User: An asparagine, flanked by leucines and serines, sits in the middle of the site on this target, a putative anti-sigma factor antagonist from an unclassified Streptomyces.

The target sequence is: MGQVDELGAAGDRARLTVSARSTEDGAQIVCAAGELDLEGGAVLEPVLDRALSADPAPRLVAVDATGVTFCDSSGLNLLLRIRQEAEERSVPLHLAGLTDPVLRVLEITGADSLFSIHAQLDQALA

The starting design, a 64-residue minibinder, is: MSLPDLQKIAIKPMVKSLERAMKEGGDPADIQLLKSFLTFFVSEFIKDGGNDPELVAKVKKLVQ

The two are predicted to dock like this:
């Protein structure tokens, strides 16, 4: 039951794939691959919400975004919503492995200053 | 910090970037991207309870 939500409906060919795992030292890792748009965000948000709401509270939540190839305005807005939720729960939220297209979006919006951005996952976990 | 506050932090630099690009003849792809992002973010800002009528009016004028 801890598997990524398998939404086996027609028309989900480009949807974001998402998985989650915990580390021995209490971090939650959420791995995402594909396009972070309205539909991808709907897949990602419940997984991140579960990670942030884990009991006991995680040391941090790291998003491994090495596979994320696209982010539009709805995707960015989801990330802002998750950031606000993480802050409310006092759980650090780290983004790791952002691709050039996603970094471009964060840079033109100035949102890069709102996130803890790490080049690699192991750095996001330190 | 509230979600509308975070959205406004993104909206303001996008407004400045769009104004500059339109004034200086910036890349049409960047202009379209900024207009698309601003249109979406202002809508979400309002839905999420944001209240800045001057900013909203400014964005709506810019993205026309």
């Amino acid at each position: 039951m801890g598997q990524v939500d398998e939404l086996g409906a027609a028309g989900d060919r480009a949807r974001l794939t998402v998985s989650a795992r915990s580390t021995e030292d209490g971090a939650q890792i959420v791995c995402a691959a594909g396009e972070l748009d309205l539909e991808g965000g709907a897949v990602l948000e419940p997984v991140l919400d579960r990670a942030l709401s884990a009991d006991p509270a995680p040391r941090l939540v790291a998003v491994d975004a090495t596979g994320v190839t696209f982010c539009d305005s709805s995707g960015l807005n989801l990330l802002l919503r998750i950031r606000q939720e993480a802050e409310e729960r006092s759980v650090p939220l780290h983004l790791a492995g952002l691709t050039d297209p996603v970094l471009r979006v964060l840079e033109i919006t100035g949102a890069d200053s709102l996130f803890s951005i790490h080049a690699q996952l192991d750095q996001a976990l330190a | 910090m509230s979600l509308p506050d975070l959205q406004k932090i993104a909206i303001k630099p996008m407004v400045k970037s769009l104004e500059r690009a339109m004034k200086e003849g910036g890349d049409p792809a960047d202009i379209q991207l900024l207009k698309s992002f601003l249109t979406f973010f202002v809508s979400e800002f309002i839905k999420d309870g944001g209240n800045d009528p001057e900013l909203v009016a400014k964005v709506k004028k810019l993205v026309q």

How do the two fit together?

Reply: Nothing here is measured: the structures and all effects on binding are a model's predictions. The asparagine is target N77, which accepts or donates a hydrogen bond with binder Q7. The binder's first helix lays L3 and L6 along the target stretch from L80 to Q84. Its second sets F37, F40, F41 and E44 around target S73 and N77, while binder D30 forms a salt bridge with target R104.

User: The first trial is L34S/F41Y, both in the binder's second helix. What happens?

Reply: By the model, the design is much less likely to bind. Y41 hydrogen-bonds to target N77 but gives up the phenylalanine's contacts with S73 and L76. Position 34 only grazes target I108 either way. The new hydroxyl may fit poorly, or losing the leucine may loosen the binder's fold; the pair cannot be separated.

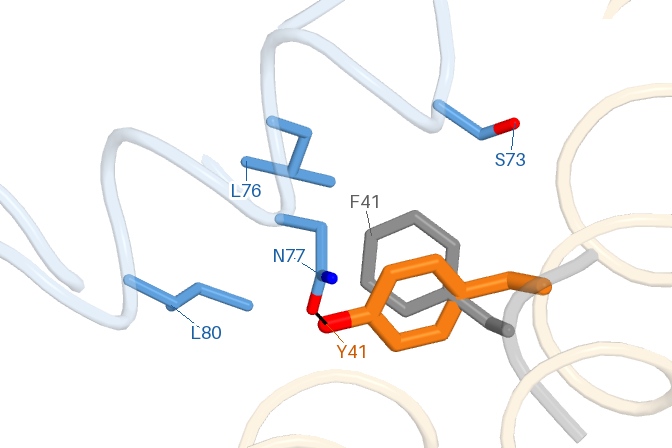
F41Y beside target S73, L76, N77 and L80, with the old side chain gray, the new one orange and target residues blue. Here and below, any dashes link polar atoms that lie close in one sampled model; some don't hold up in repeat predictions, and the text doesn't count them.

User: What about S2T, in the binder's opening loop?

Reply: The predicted chance of binding is about the same. Serine and threonine both just brush target Q84, so the added methyl has little to act on. The starting design remains the running best.

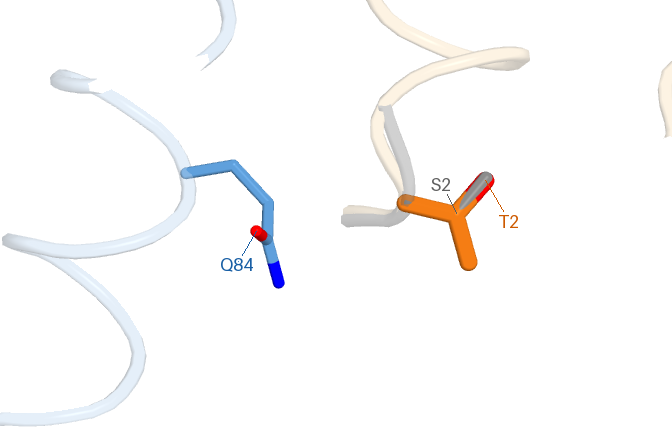
S2T near target Q84.

User: And F40Y/F41I, in the second helix?

Reply: This design is more likely to bind, by the model, and becomes the running best. Y40 keeps target S73 and S74 but leaves N77. I41 rests on N77 alone, where phenylalanine also reached S73, L76 and L80. A tyrosine hydroxyl may suit the polar serines, but the thinner contacts do not explain the gain, and neither substitution can be credited alone.

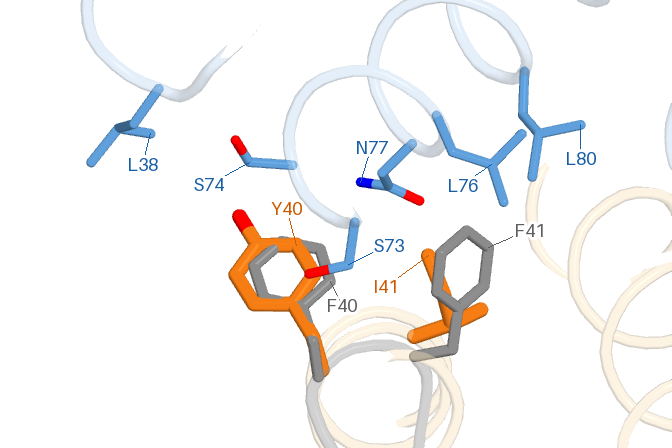
F40Y/F41I with target S73, S74, L76, N77 and L80.

User: With those carried forward, how does S17M/Y40Q fare?

Reply: The model rates it far less likely to bind. M17, in the first helix, settles against target I108, which serine hardly reached. Q40 hydrogen-bonds to S73 but loses S74. Binder D30 and L34 come off I108, and the salt bridge to target R104 breaks. Methionine may crowd its neighbours, or the missing ring may be the cost.

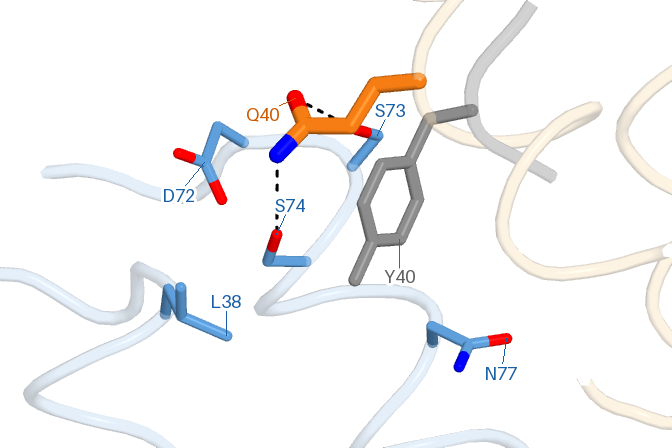
Y40Q with target D72, S73, S74 and N77.

User: What does L3N/L6I do at the start of the first helix?

Reply: Predicted binding becomes much less likely. L3 lay across target L80 and R81, whereas N3 touches only Q84. I6 keeps R83 and Q84 and adds L80. A small polar residue at position 3 is plausibly a poor cover for a leucine, though isoleucine's branching could also contribute.

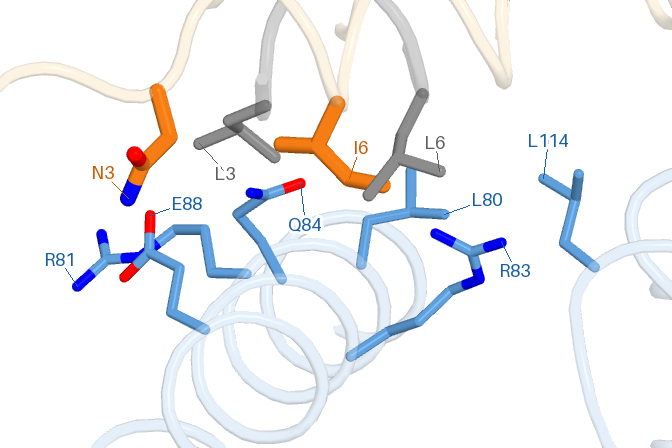
L3N/L6I with target L80, R81, R83 and Q84.

User: And L3S/A10P, in the same helix?

Reply: It is far less likely to bind, by the model, which cannot place the binder with confidence. Previously L3 covered target L80 and R81, and A10 sat just short of L80 and T109. Serine removes a hydrophobic side chain and proline disrupts a helix's backbone hydrogen bonds, so either could be responsible.

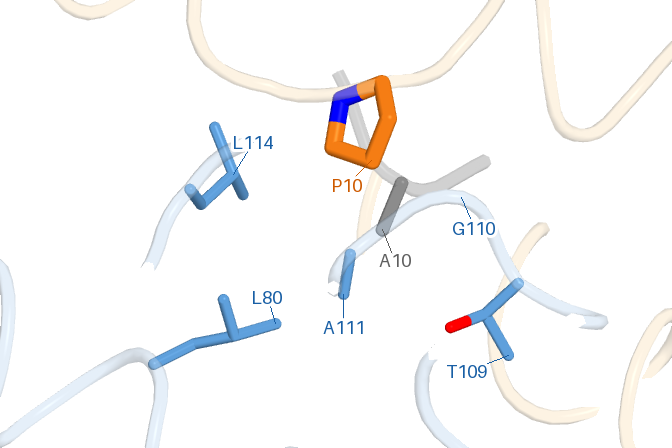
A10P near target L80, T109 and A111.

User: What comes of F37V, in the middle of the second helix?

Reply: The model finds this design less likely to bind. The phenylalanine ring spans target D72, S73, L76, V105 and T109, while valine reaches only S73 and T109. It is hydrophobic but probably too short to fill this hollow.

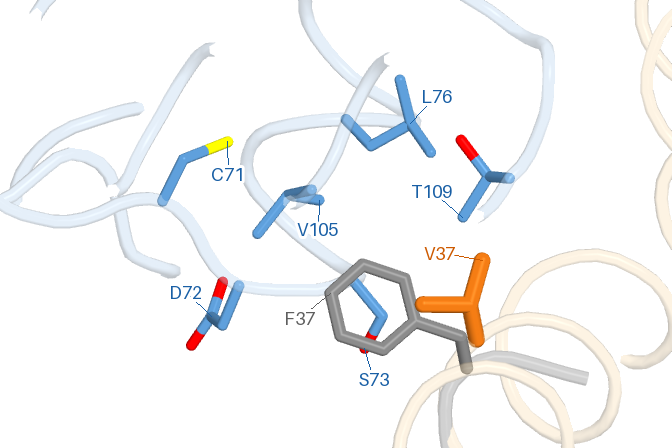
F37V with target D72, S73, L76, V105 and T109.

User: How about E44L, further along that helix?

Reply: The predicted likelihood of binding falls sharply. Leucine lies against target N77 just as glutamate did, and binder Y40 even gains a hydrogen bond to S74, so the contacts do not account for the loss. A charged side chain may simply suit this polar spot better.

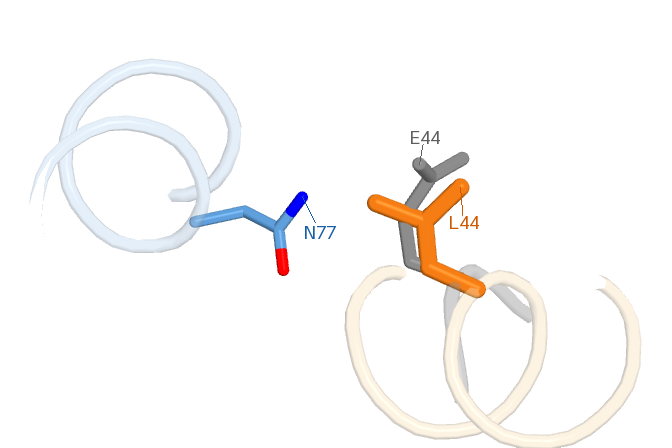
E44L next to target N77.

User: What is the result of S2T/I41V?

Reply: By the model, binding is less likely. Position 2 still only skims target Q84. Valine, a carbon shorter than isoleucine, loses the packing against N77 and merely grazes it, S73 and L76. Since S2T was neutral earlier, suspicion falls on the valine.

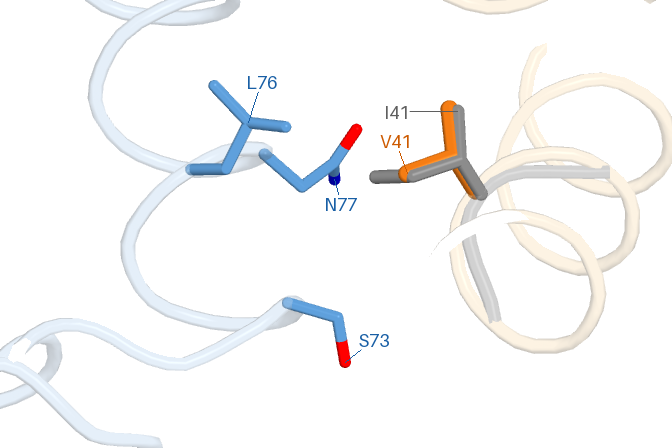
I41V with target S73, L76 and N77.

User: And M14W, in the first helix?

Reply: That makes the design much less likely to bind, according to the model. Tryptophan keeps methionine's contact with target T109 and adds I108. However, binder D30 and L34 lose I108, and F37 loses L76. The rigid ring seems to push the second helix off its own contacts.

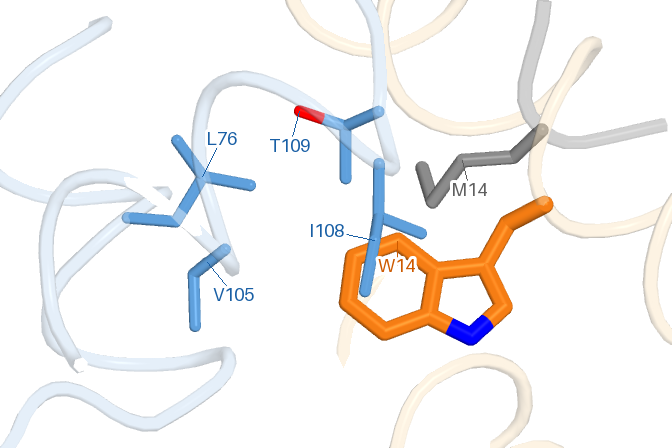
M14W with target L76, V105, I108 and T109.

User: What about S2Q, back in the loop?

Reply: The model sees essentially no change in the chance of binding. Despite its length, glutamine makes only glancing contact with target Q84, as serine does. The running best stays as it is.

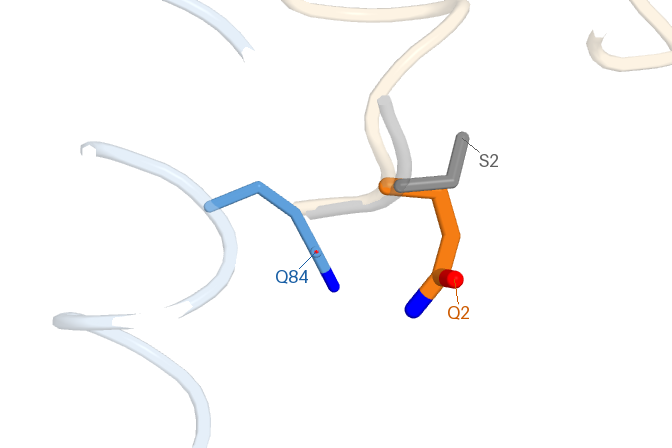
S2Q near target Q84.

User: How does L6W fare in the first helix?

Reply: It leaves the design far less likely to bind, by the model. Leucine sits on target R83 and Q84; tryptophan keeps Q84 but trades R83 for L80 and R81. Binder L3 loses both of those, and Q7 loses its hydrogen bond to N77. The large ring appears to take its neighbours' space.

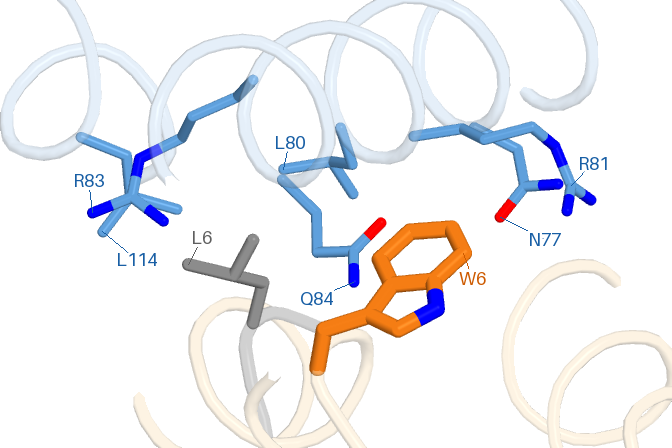
L6W with target N77, L80, R81, R83 and Q84.

User: What does I41V do by itself?

Reply: The design is less likely to bind in the model. Valine again falls short of packing on target N77, and binder D30 slips off I108. This shows that the shorter side chain is enough to cause a loss without S2T.

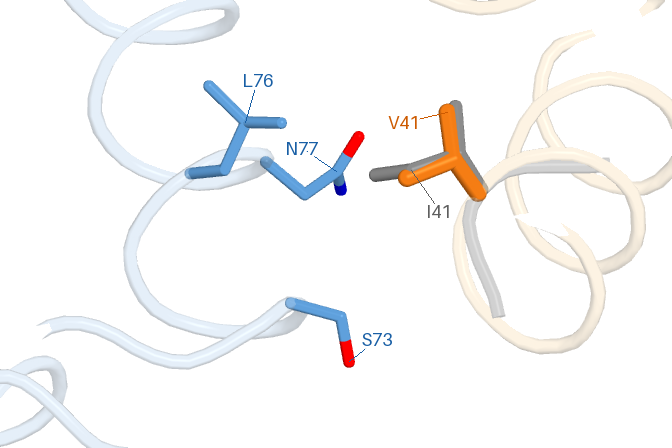
I41V with target S73, L76 and N77.

User: And F37Q?

Reply: The model makes binding much less likely. Glutamine hydrogen-bonds to the backbone of target S73 but abandons D72, L76, V105 and T109, and binder I41 loses N77. The bond evidently cannot make up for a ring covering nonpolar surface.

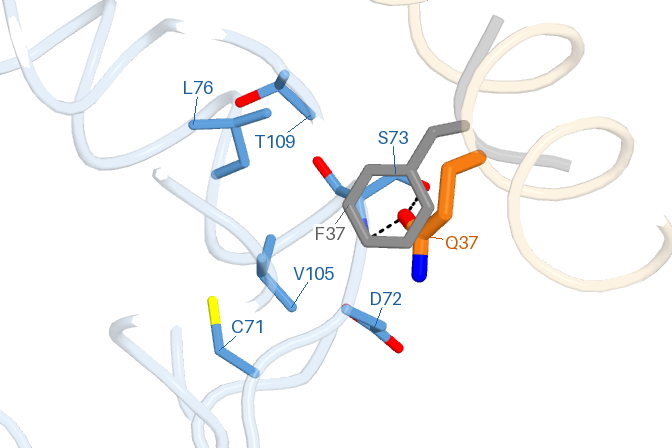
F37Q with target D72, S73, L76, V105 and T109.

User: What happens with A10I/F37Y, one substitution in each helix?

Reply: This design is about as likely to bind as the running best, by the model, and is not carried forward. I10 reaches target L76, L80 and A111, where alanine made almost no contact. Y37 keeps all the ring's contacts and adds a hydrogen bond to the backbone of C71. Burying a hydroxyl may offset these gains, or the two substitutions may cancel.

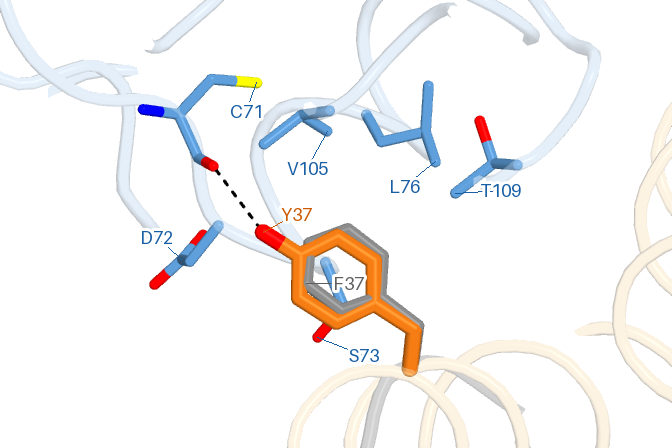
F37Y with target C71, D72, S73, L76, V105 and T109.

User: And F37M?

Reply: Binding is predicted to be less likely. Of the ring's partners, methionine keeps only target S73, and binder D30 loses I108. Together with valine and glutamine, this suggests that the hollow needs a broad, flat side chain, with hydrophobicity alone falling short.

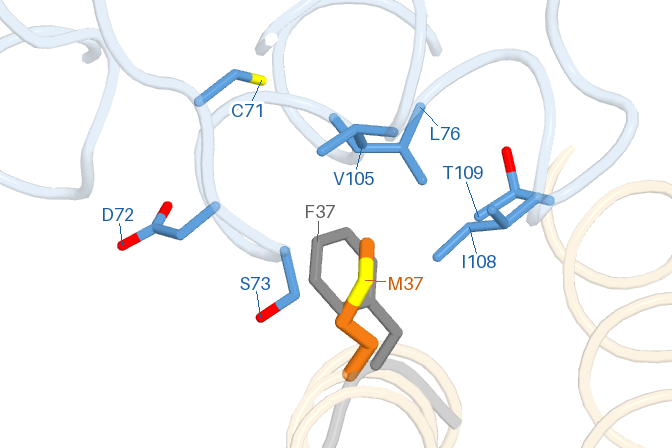
F37M with target S73, L76, V105 and T109.

User: What does L3F do in the first helix?

Reply: By the model, the design is more likely to bind, and it becomes the running best. F3 keeps target L80 and R81 and extends to Q84. Binder L6 and A10 now also meet L80, and the backbone of M1 hydrogen-bonds to Q84, although I9 loses L114 and I41 loses N77. The ring probably covers the leucine and the nonpolar stems of arginine and glutamine more fully.

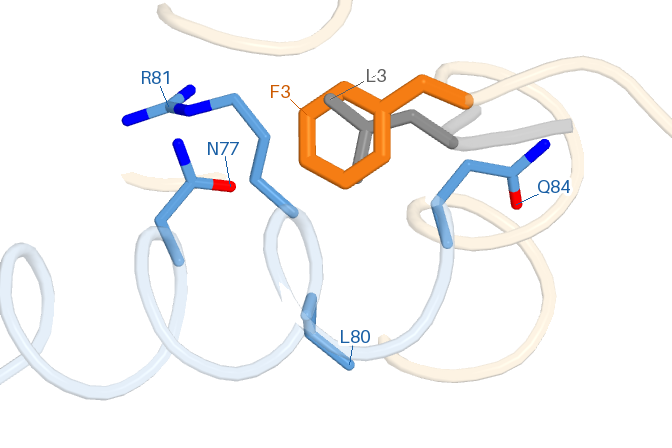
L3F with target N77, L80, R81 and Q84.

User: From there, what about L6Y/S36Q?

Reply: The model rates this design much less likely to bind. Y6 swaps target R83 for R81, binder F3 loses L80, and the M1 hydrogen bond disappears. Position 36, in the second helix, hardly meets target S73 before or after. The resemblance to L6W suggests crowding by the ring, though S36Q is not tested alone.

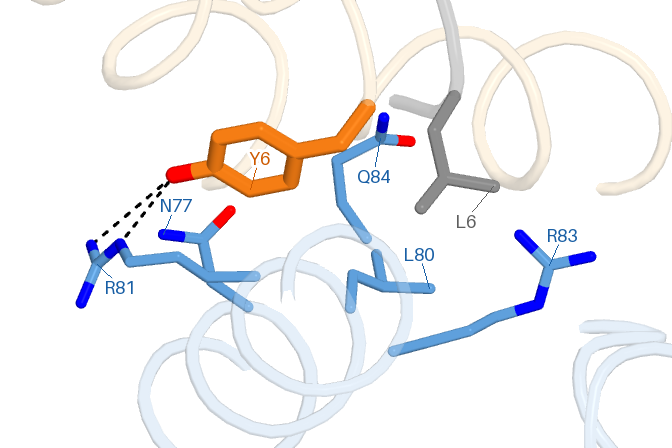
L6Y with target L80, R81, R83 and Q84.

User: And M14E/S17A, in the first helix?

Reply: Binding becomes far less likely, by the model. E14 still lies on target T109, position 17 still only brushes I108, and binder I41 loses L76. Those small shifts explain little. A charge beside this largely nonpolar patch may be costly, but S17A could share the responsibility.

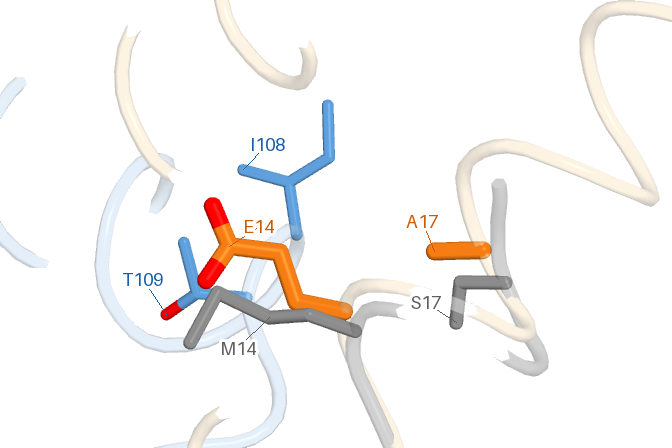
M14E/S17A with target I108 and T109.

User: Which design is best overall?

Reply: The one carrying L3F/F40Y/F41I. By the model, it is far more likely to bind than the start, and its interface is predicted with confidence.

Its sequence is: MSFPDLQKIAIKPMVKSLERAMKEGGDPADIQLLKSFLTYIVSEFIKDGGNDPELVAKVKKLVQ

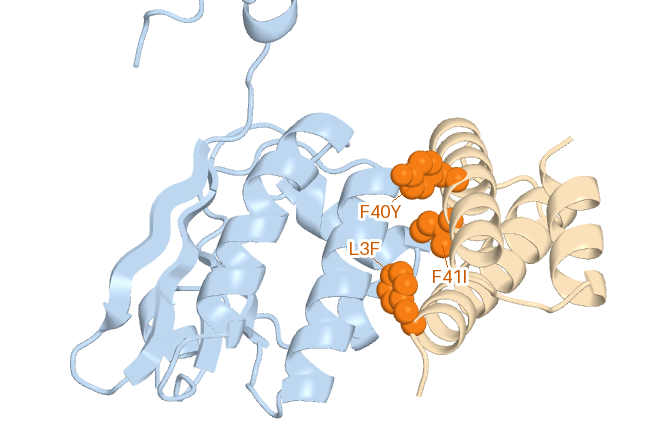
The whole final complex, with the target pale blue, the binder pale orange and the side chains that differ from the start as orange spheres.

User: So what does this target want from a binder?

Reply: The predictions favor an aromatic ring at two binder positions. F3 covers target L80, R81 and Q84, and F37 fills the hollow lined by D72, S73, L76, V105 and T109. Tyrosine at 37 is tolerated alongside A10I, but valine, methionine and glutamine all do worse.

Around these anchors, the predictions favor moderate size: leucine at 6 against target L80, R83 and Q84, methionine at 14 against T109, and isoleucine rather than valine at 41 near L76. That isoleucine is favored as a pair with Y40, which rests on target S73 and S74.

The polar parts of the site keep polar partners. Binder E44 and Q7 meet target N77, and D30 pairs with R104, although only E44 is tested directly. Position 2 accepts each polar residue tried.

The predictions argue against bulky rings at 6 and 14, leucine at 44, and giving up a ring's packing for a single hydrogen bond. Small polar residues at 3, proline at 10 and a charge at 14 also look unwise, though each is seen only alongside another substitution.